# Redesigning a minibinder against RaiA, residue by residue

A proline in a surface loop, with a glutamate beside it, marks the site studied here on the ribosome-associated translation inhibitor RaiA from Muribaculaceae. A helical minibinder of 63 residues was varied against this site, one replacement at a time. All structures and binding outcomes described here were computed predictions, and none was measured.

Target sequence: MEVKIQAIHFDIADKLVSFINKKAERLARHNVNISTVDVTLKVVKPETAMNKEALVKVAVPQQDDFVATKIADTFEEAIDLCLEAIERQLEKKKDRK

Starting binder sequence: MTKEEREEKRKRRKKRIKRIKEKLREKGKSDEEIRAIFMKAYRKHSGYDDEPAFAALEKIANQ

Here is the predicted structure of the unmutated complex.
Amino acid sequence: MEVKIQAIHFDIADKLVSFINKKAERLARHNVNISTVDVTLKVVKPETAMNKEALVKVAVPQQDDFVATKIADTFEEAIDLCLEAIERQLEKKKDRK
Amino acid sequence: MTKEEREEKRKRRKKRIKRIKEKLREKGKSDEEIRAIFMKAYRKHSGYDDEPAFAALEKIANQ
């Protein structure tokens, strides 16, 4: 499993990279078919609250990508919301196989 | 962190942002200038903790 991280127009901290890697590893432990977790982060409307956007794309071989976009006050929260949404999508797909 | 703790932090963050913007407007900054000032502060600071960015913004606003 590969984790790709892109921070748009800001310098990402090591602690946030570690957070993302840890969350992706947890997701992969419960979903053995995941090949790639792609995380894109950007600040939207910087002079407002709720200004951290995360887009998470999860690739599974032979399936369309599972995607979520969330906005929160922190990137950690936005990422958690994305992963929760993707986990629901993954569980729904398992039930149909 | 509980739902109530998250909501309280969100309210404090919103008030802090509002206060910084008001001070910058008092200094004659346009909305476009304020957005640029905020973006510059966020560019140098990670998304893990916004405290360094807010400290820089408050320093600018209180000059």
């Amino acid at each position: 499993m590969e984790v790709k991280i892109q921070a748009i127009h800001f310098d990402i901290a090591d602690k946030l990279v570690s957070f993302i890697n840890k969350k992706a590893e947890r997701l992969a432990r419960h979903n053995v078919n995941i090949s790639t977790v792609d995380v894109t982060l950007k600040v939207v409307k910087p002079e407002t609250a709720m200004n951290k956007e995360a887009l998470v794309k999860v690739a599974v071989p032979q399936q369309d990508d599972f995607v979520a976009t969330k906005i929160a006050d922190t990137f950690e929260e936005a990422i958690d919301l994305c992963l929760e949404a993707i986990e629901r999508q993954l569980e729904k797909k398992k039930d149909r196989k | 962190m509980t739902k109530e703790e998250r909501e309280e932090k969100r309210k404090r963050r919103k008030k802090r942002i509002k206060r910084i913007k008001e001070k910058l407007r008092e200094k004659g900054k346009s909305d476009e200038e304020i957005r640029a000032i905020f973006m510059k502060a966020y560019r140098k600071h990670s998304g893990y903790d916004d405290e360094p960015a807010f400290a820089a913004l408050e320093k600018i606003a209180n000059q």

In the starting model, F38, M39 and Y42 of the binder's second helix gathered around that proline, target P46, while binder R35 formed a salt bridge with target E47. On the binder's first helix, I17 and K21 lay against the same target loop, and R10 and R13 paired with target D73. Binder Y48 rested against target K15, L16 and E76, and binder D50 paired with target K52. Each variant was compared with the baseline, meaning the best design up to that point.

## 1. R35K

As a result of R35K, in the binder's second helix, predicted affinity was neither gained nor lost to any clear degree. Arginine had both lain against target E47 and formed a salt bridge with it. Lysine, also long and positively charged, kept the packing without the bridge, which suggested that the bridge contributed little. The starting design remained the baseline.

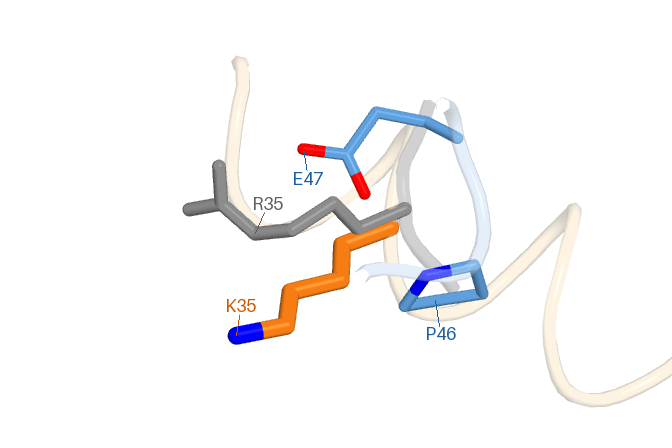
R35K beside target P46 and E47, with the old side chain in gray, the new one in orange and the target's residues in blue. In every panel, a dashed line is a polar contact in that particular model; the text goes by what most predictions agree on, which may be fewer bonds.

## 2. M39A

Once M39A was in the second helix, predicted affinity was higher. Alanine still touched target P46, as methionine had. Elsewhere, binder R43 came to rest against target H9 and binder G47 gained a backbone hydrogen bond with target A13, although binder R10 lost contact with target M50. The smaller side chain may have let the helix and the following loop settle closer. M39A was carried forward.

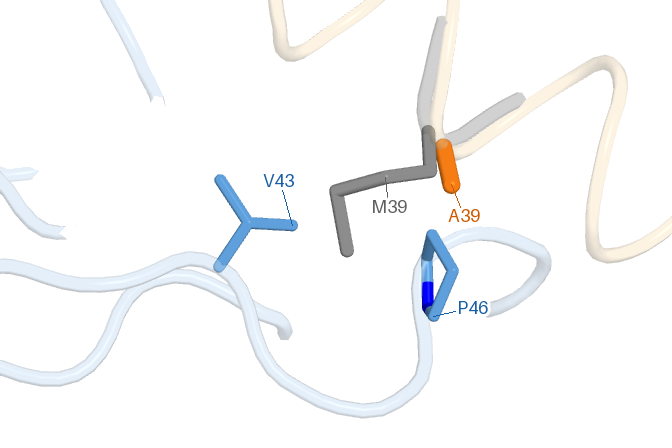
M39A with target V43 and P46.

## 3. R43F

The R43F variant showed reduced predicted binding. Arginine, near the end of the second helix, had lain against target H9, but with phenylalanine the binder could not be placed reliably. A rigid, nonpolar ring may have suited this polar neighbor less well than a flexible, charged side chain. The baseline kept R43.

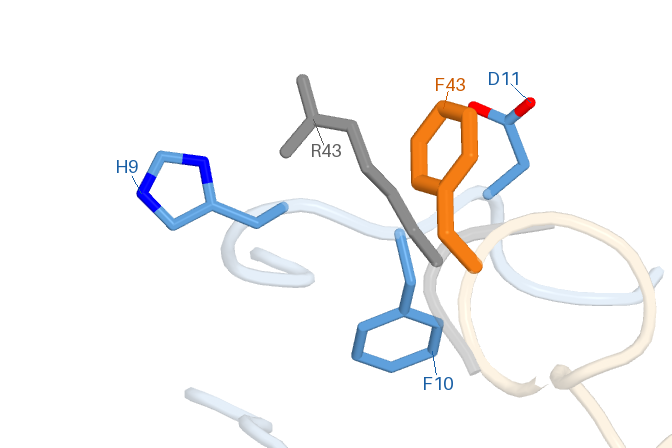
R43F with target H9, F10 and D11.

## 4. D50Q

The D50Q variant was expected to bind far more weakly than the baseline. Aspartate in the third helix had formed a salt bridge with target K52, and the variant had no dependable binding arrangement. Glutamine is polar but longer and uncharged, so loss of the charge pair was a likely cause. The replacement was discarded.

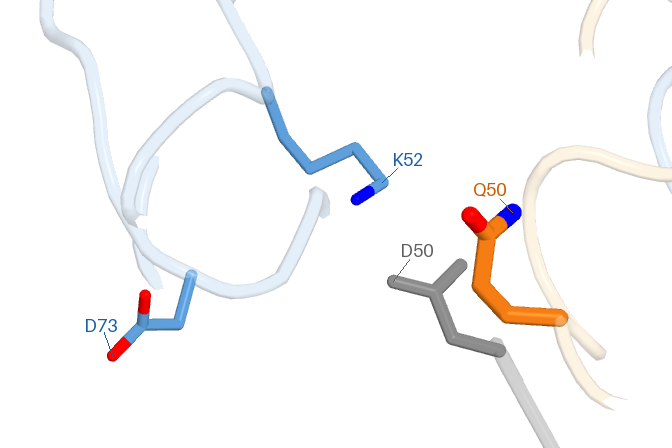
D50Q with target K52 and D73.

## 5. G47A

For this binder, G47A helped predicted binding. Glycine, in the loop after the second helix, had shared a backbone hydrogen bond with target A13. Alanine instead touched target F10 and made a backbone hydrogen bond to target K52. Binder Y48 also traded contact with target K15 for target A13 and gained a hydrogen bond to target E76. The benefit could have come from the added methyl group, the rearranged loop contacts or both. G47A joined M39A in the baseline.

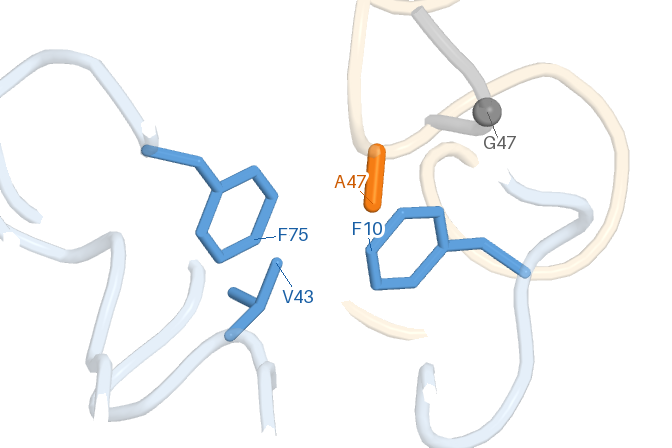
G47A with target F10, V43 and F75, the old binder superimposed on the new pose.

## 6. R35K

As a result of R35K, now tried on the updated baseline, computed affinity was essentially unchanged. Lysine preserved arginine's packing against target P46 and E47 and again gave up the salt bridge. The packing therefore seemed to matter more than the ion pair. R35 stayed in the binder.

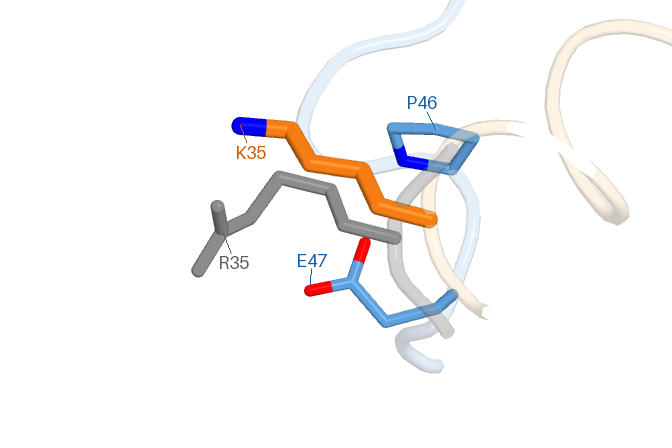
R35K with target P46 and E47.

## 7. A47S

Once A47S was in the binder's loop, predicted affinity was much lower. Alanine had contacted target F10 and K52, whereas the serine variant could not be positioned with confidence. A hydroxyl group may be costly to bury beside an aromatic ring, though no reliable contacts were available to confirm this. Alanine was retained.

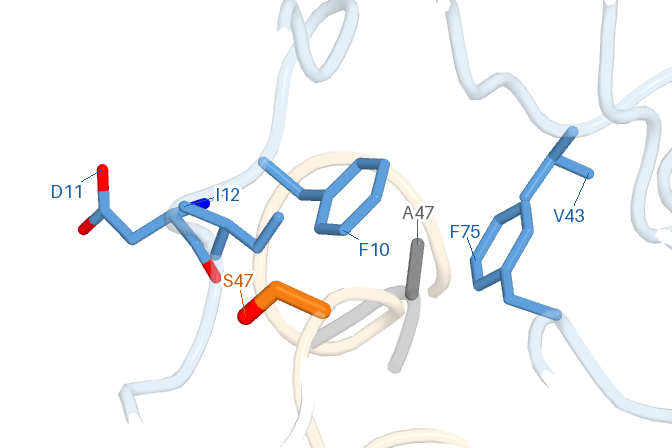
A47S with target F10, D11, I12, V43 and F75, the variant superimposed on the earlier design's pose.

## 8. R13M

The R13M variant showed sharply reduced predicted binding, and its placement on the target was uncertain. From the first helix, arginine had formed a hydrogen bond to target N51 and a salt bridge with target D73, despite the nearby positive charge of target K52. Methionine offers a long side chain without the charged, hydrogen-donating tip, so those polar interactions probably outweighed any repulsion. The baseline kept R13.

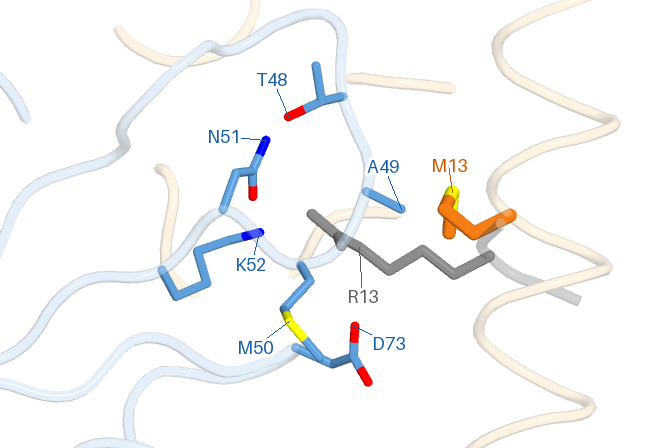
R13M with target T48, A49, M50, N51, K52 and D73.

## 9. A47R

The A47R variant was predicted to bind much more weakly than the baseline. No trustworthy complex emerged when arginine replaced the loop alanine that had touched target F10. Crowding was plausible, but the much smaller serine had also fared badly, so a poor tolerance for polar side chains fitted both results better. The replacement was dropped.

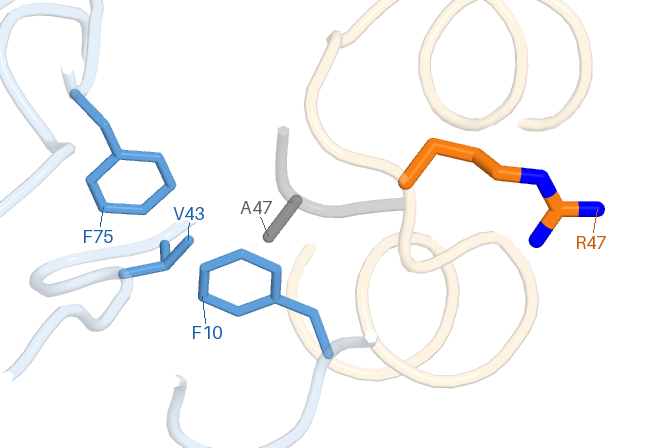
A47R with target F10, V43 and F75, the variant superimposed on the earlier design's pose.

## 10. R13N

For this binder, R13N greatly hindered modelled binding. Asparagine made no lasting contact where arginine had engaged target N51 and D73. Binder Y42 and A47 also lost their hydrogen bonds to target N51 and K52, respectively, and a salt bridge with target E77 passed from binder R10 to binder R6. Together with the methionine result, this suggested that the position needed both reach and a charged tip. Arginine was again retained.

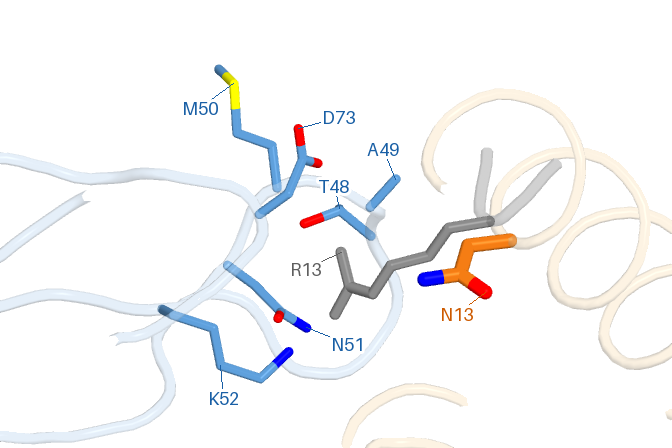
R13N with target T48, A49, M50, N51, K52 and D73.

## 11. S46L

As a result of S46L, a great deal of predicted affinity was gained. Serine in the binder's loop had made no consistent contact, whereas leucine nestled against target F10, K52 and F75. Its branched hydrocarbon side chain probably covered nonpolar surface that serine had left unused.

The neighbors adjusted too. Binder A47 left target F10 and K52 for packing and a backbone hydrogen bond with target A13, and binder Y48 shifted from target A13 back to target K15. S46L entered the baseline alongside M39A and G47A.

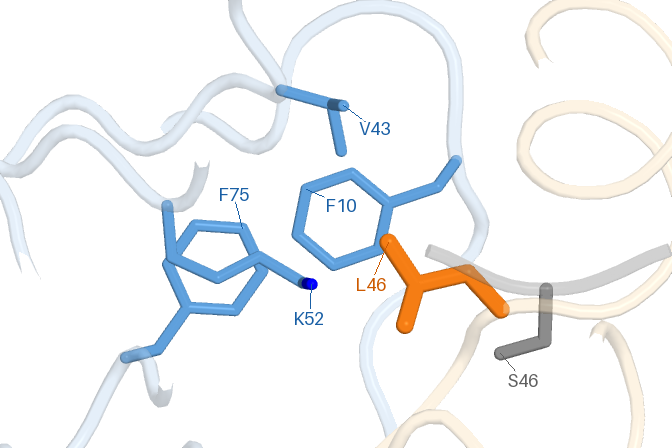
S46L with target F10, V43, K52 and F75.

## 12. D50P

Once D50P was in the sequence, computed affinity was far lower, and the binder had no well-defined position. Proline removed the charge that had paired with target K52, and its ring may also have constrained the backbone of the third helix. Since glutamine had been similarly damaging, the missing charge was the simplest shared explanation. The baseline kept D50.

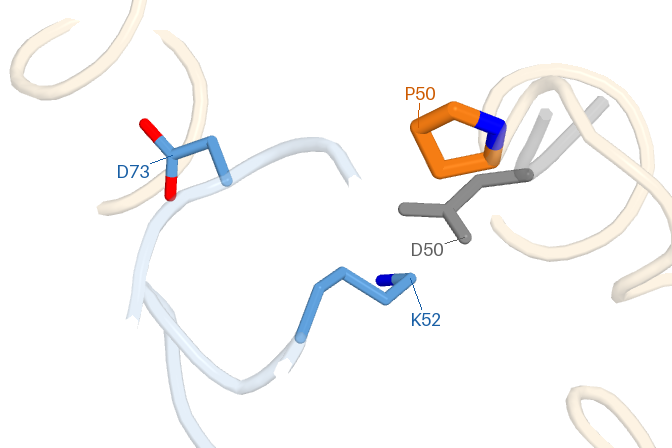
D50P with target K52 and D73.

## 13. R43W

The R43W variant showed greatly reduced predicted binding. In this baseline, arginine formed a hydrogen bond to target H9, and tryptophan merely lay against that residue. Both aromatic replacements had now fared poorly, suggesting that this end of the second helix needed a flexible, polar side chain. The replacement was not kept.

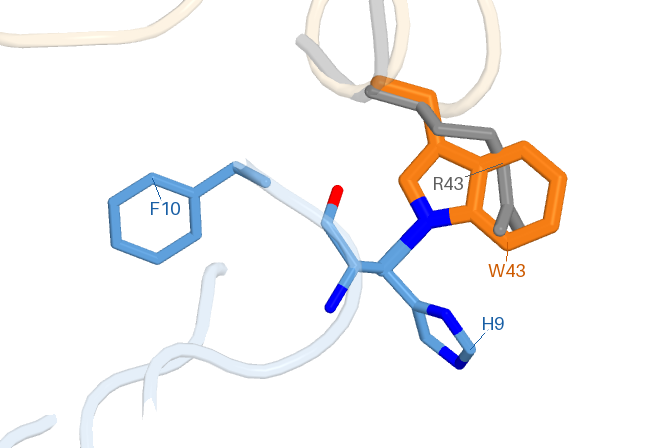
R43W with target H9 and F10.

## 14. I34V

The I34V variant was expected to bind about as well as the baseline. Isoleucine in the second helix only grazed target E47, and the slightly smaller valine did the same. Trimming a side chain at the fringe of the interface apparently mattered little, and the baseline kept I34.

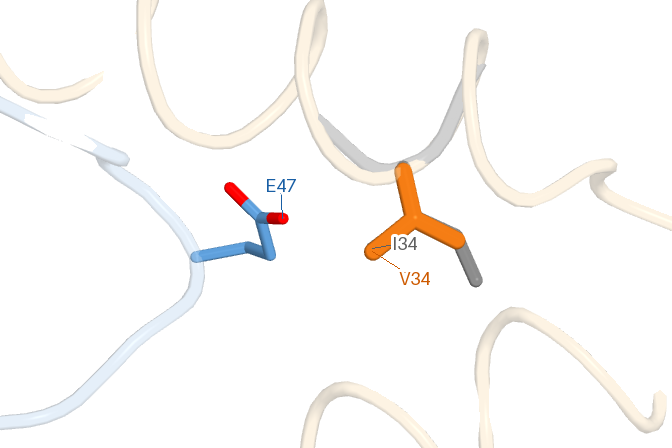
I34V with target E47.

## 15. A47G

For this binder, A47G was roughly neutral for predicted binding. Glycine kept the backbone hydrogen bond with target A13 but lost alanine's packing there. Alanine had been preferred earlier, when it touched target F10. Binder L46 now covered that ring, which may have made the methyl group dispensable: the value of a replacement can depend on its neighbors. A47 remained in the baseline.

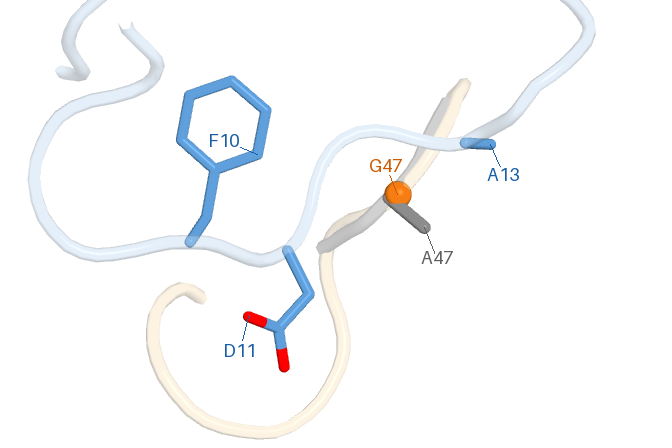
A47G with target F10, D11 and A13.

## 16. K9F

As a result of K9F, in the first helix, predicted affinity was gained. Lysine had found no stable partner, but phenylalanine lay against target D73 and T74. Binder R6 also gained packing against target E77, while binder L46 lost touch with target K52. Even polar residues offer carbon surface to a flat ring, and covering it probably extended the interface. K9F was carried forward.

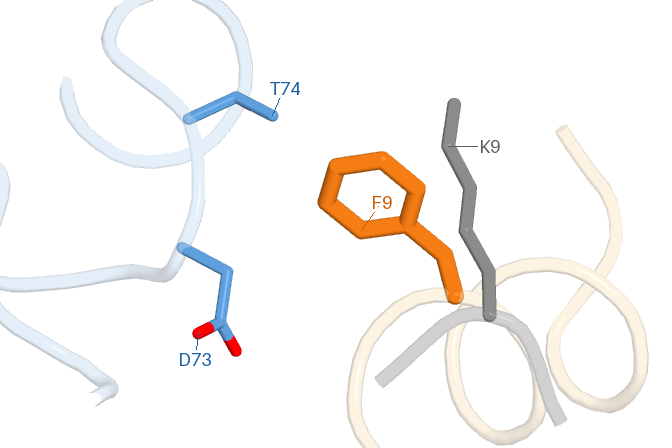
K9F with target D73 and T74.

## 17. R35N

Once R35N was in the second helix, modelled affinity was lower. Asparagine made a backbone hydrogen bond to target E47 but gave up arginine's packing against target P46 and E47. Binder K21 also lost its hydrogen bond to the backbone of target E47. Because lysine had been tolerated, the position appeared to favor a long side chain, perhaps also a positive one. The baseline kept R35.

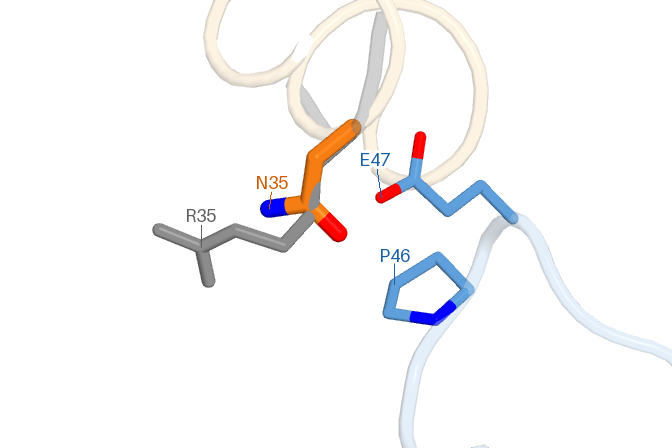
R35N with target P46 and E47.

## 18. K14E

The K14E variant showed essentially unchanged predicted binding. Glutamate in the first helix rested against target A49 just as lysine had. This contact probably relied on the hydrocarbon portion that both side chains share, leaving it indifferent to reversal of the charge. The replacement was not adopted.

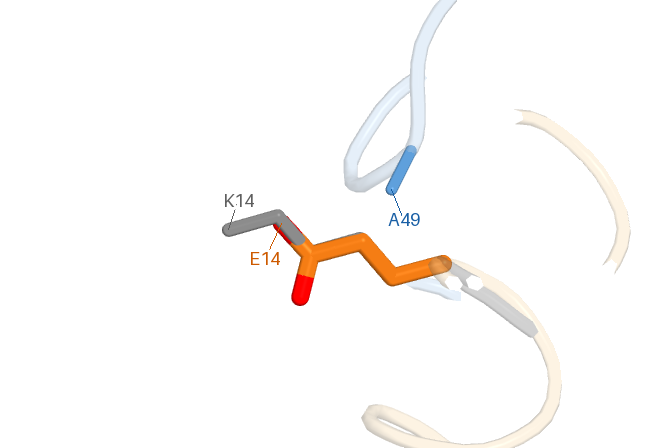
K14E with target A49.

## The resulting design

The best design overall was variant 16, which combined K9F, M39A, S46L and G47A. It was predicted to bind far better than the starting design, and its interface was modelled with confidence.

Final binder sequence: MTKEEREEFRKRRKKRIKRIKEKLREKGKSDEEIRAIFAKAYRKHLAYDDEPAFAALEKIANQ

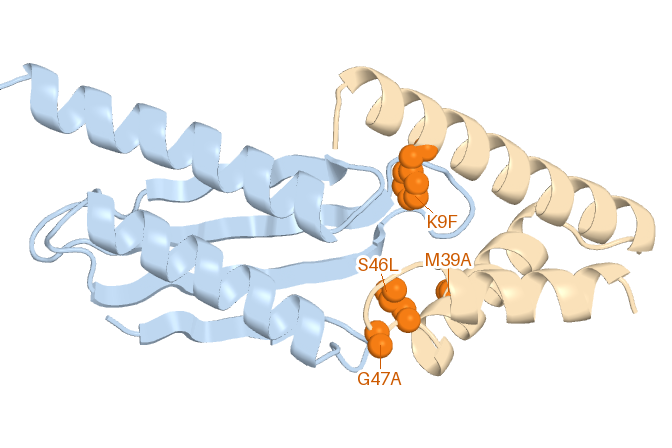
The whole final complex, with the target in pale blue, the binder in pale orange and the side chains that differ from the start as orange spheres.

## What RaiA asks of a binder

The predictions favored keeping the charged anchors: arginine at binder position 13, reaching target N51 and D73, and aspartate at binder position 50, paired with target K52. Every uncharged replacement tried at either position was very costly. They also favored added nonpolar contact, above all leucine at binder position 46 against target F10 and F75, and then phenylalanine at binder position 9 against target D73 and T74.

Around target P46 and E47, the preferred binder had a small residue at position 39 and a long, basic one at 35. Binder F38 and Y42 also lined that loop, and binder Y48 met the target's helices, but none of these was varied. Binder position 47 accepted alanine or, with L46 present, glycine, while binder positions 14 and 34 tolerated the changes tried.

The choices to avoid in the binder, according to the predictions, were aromatic rings in place of R43, serine or arginine at position 47, a short amide at position 35, and removal of the charge at position 13 or 50.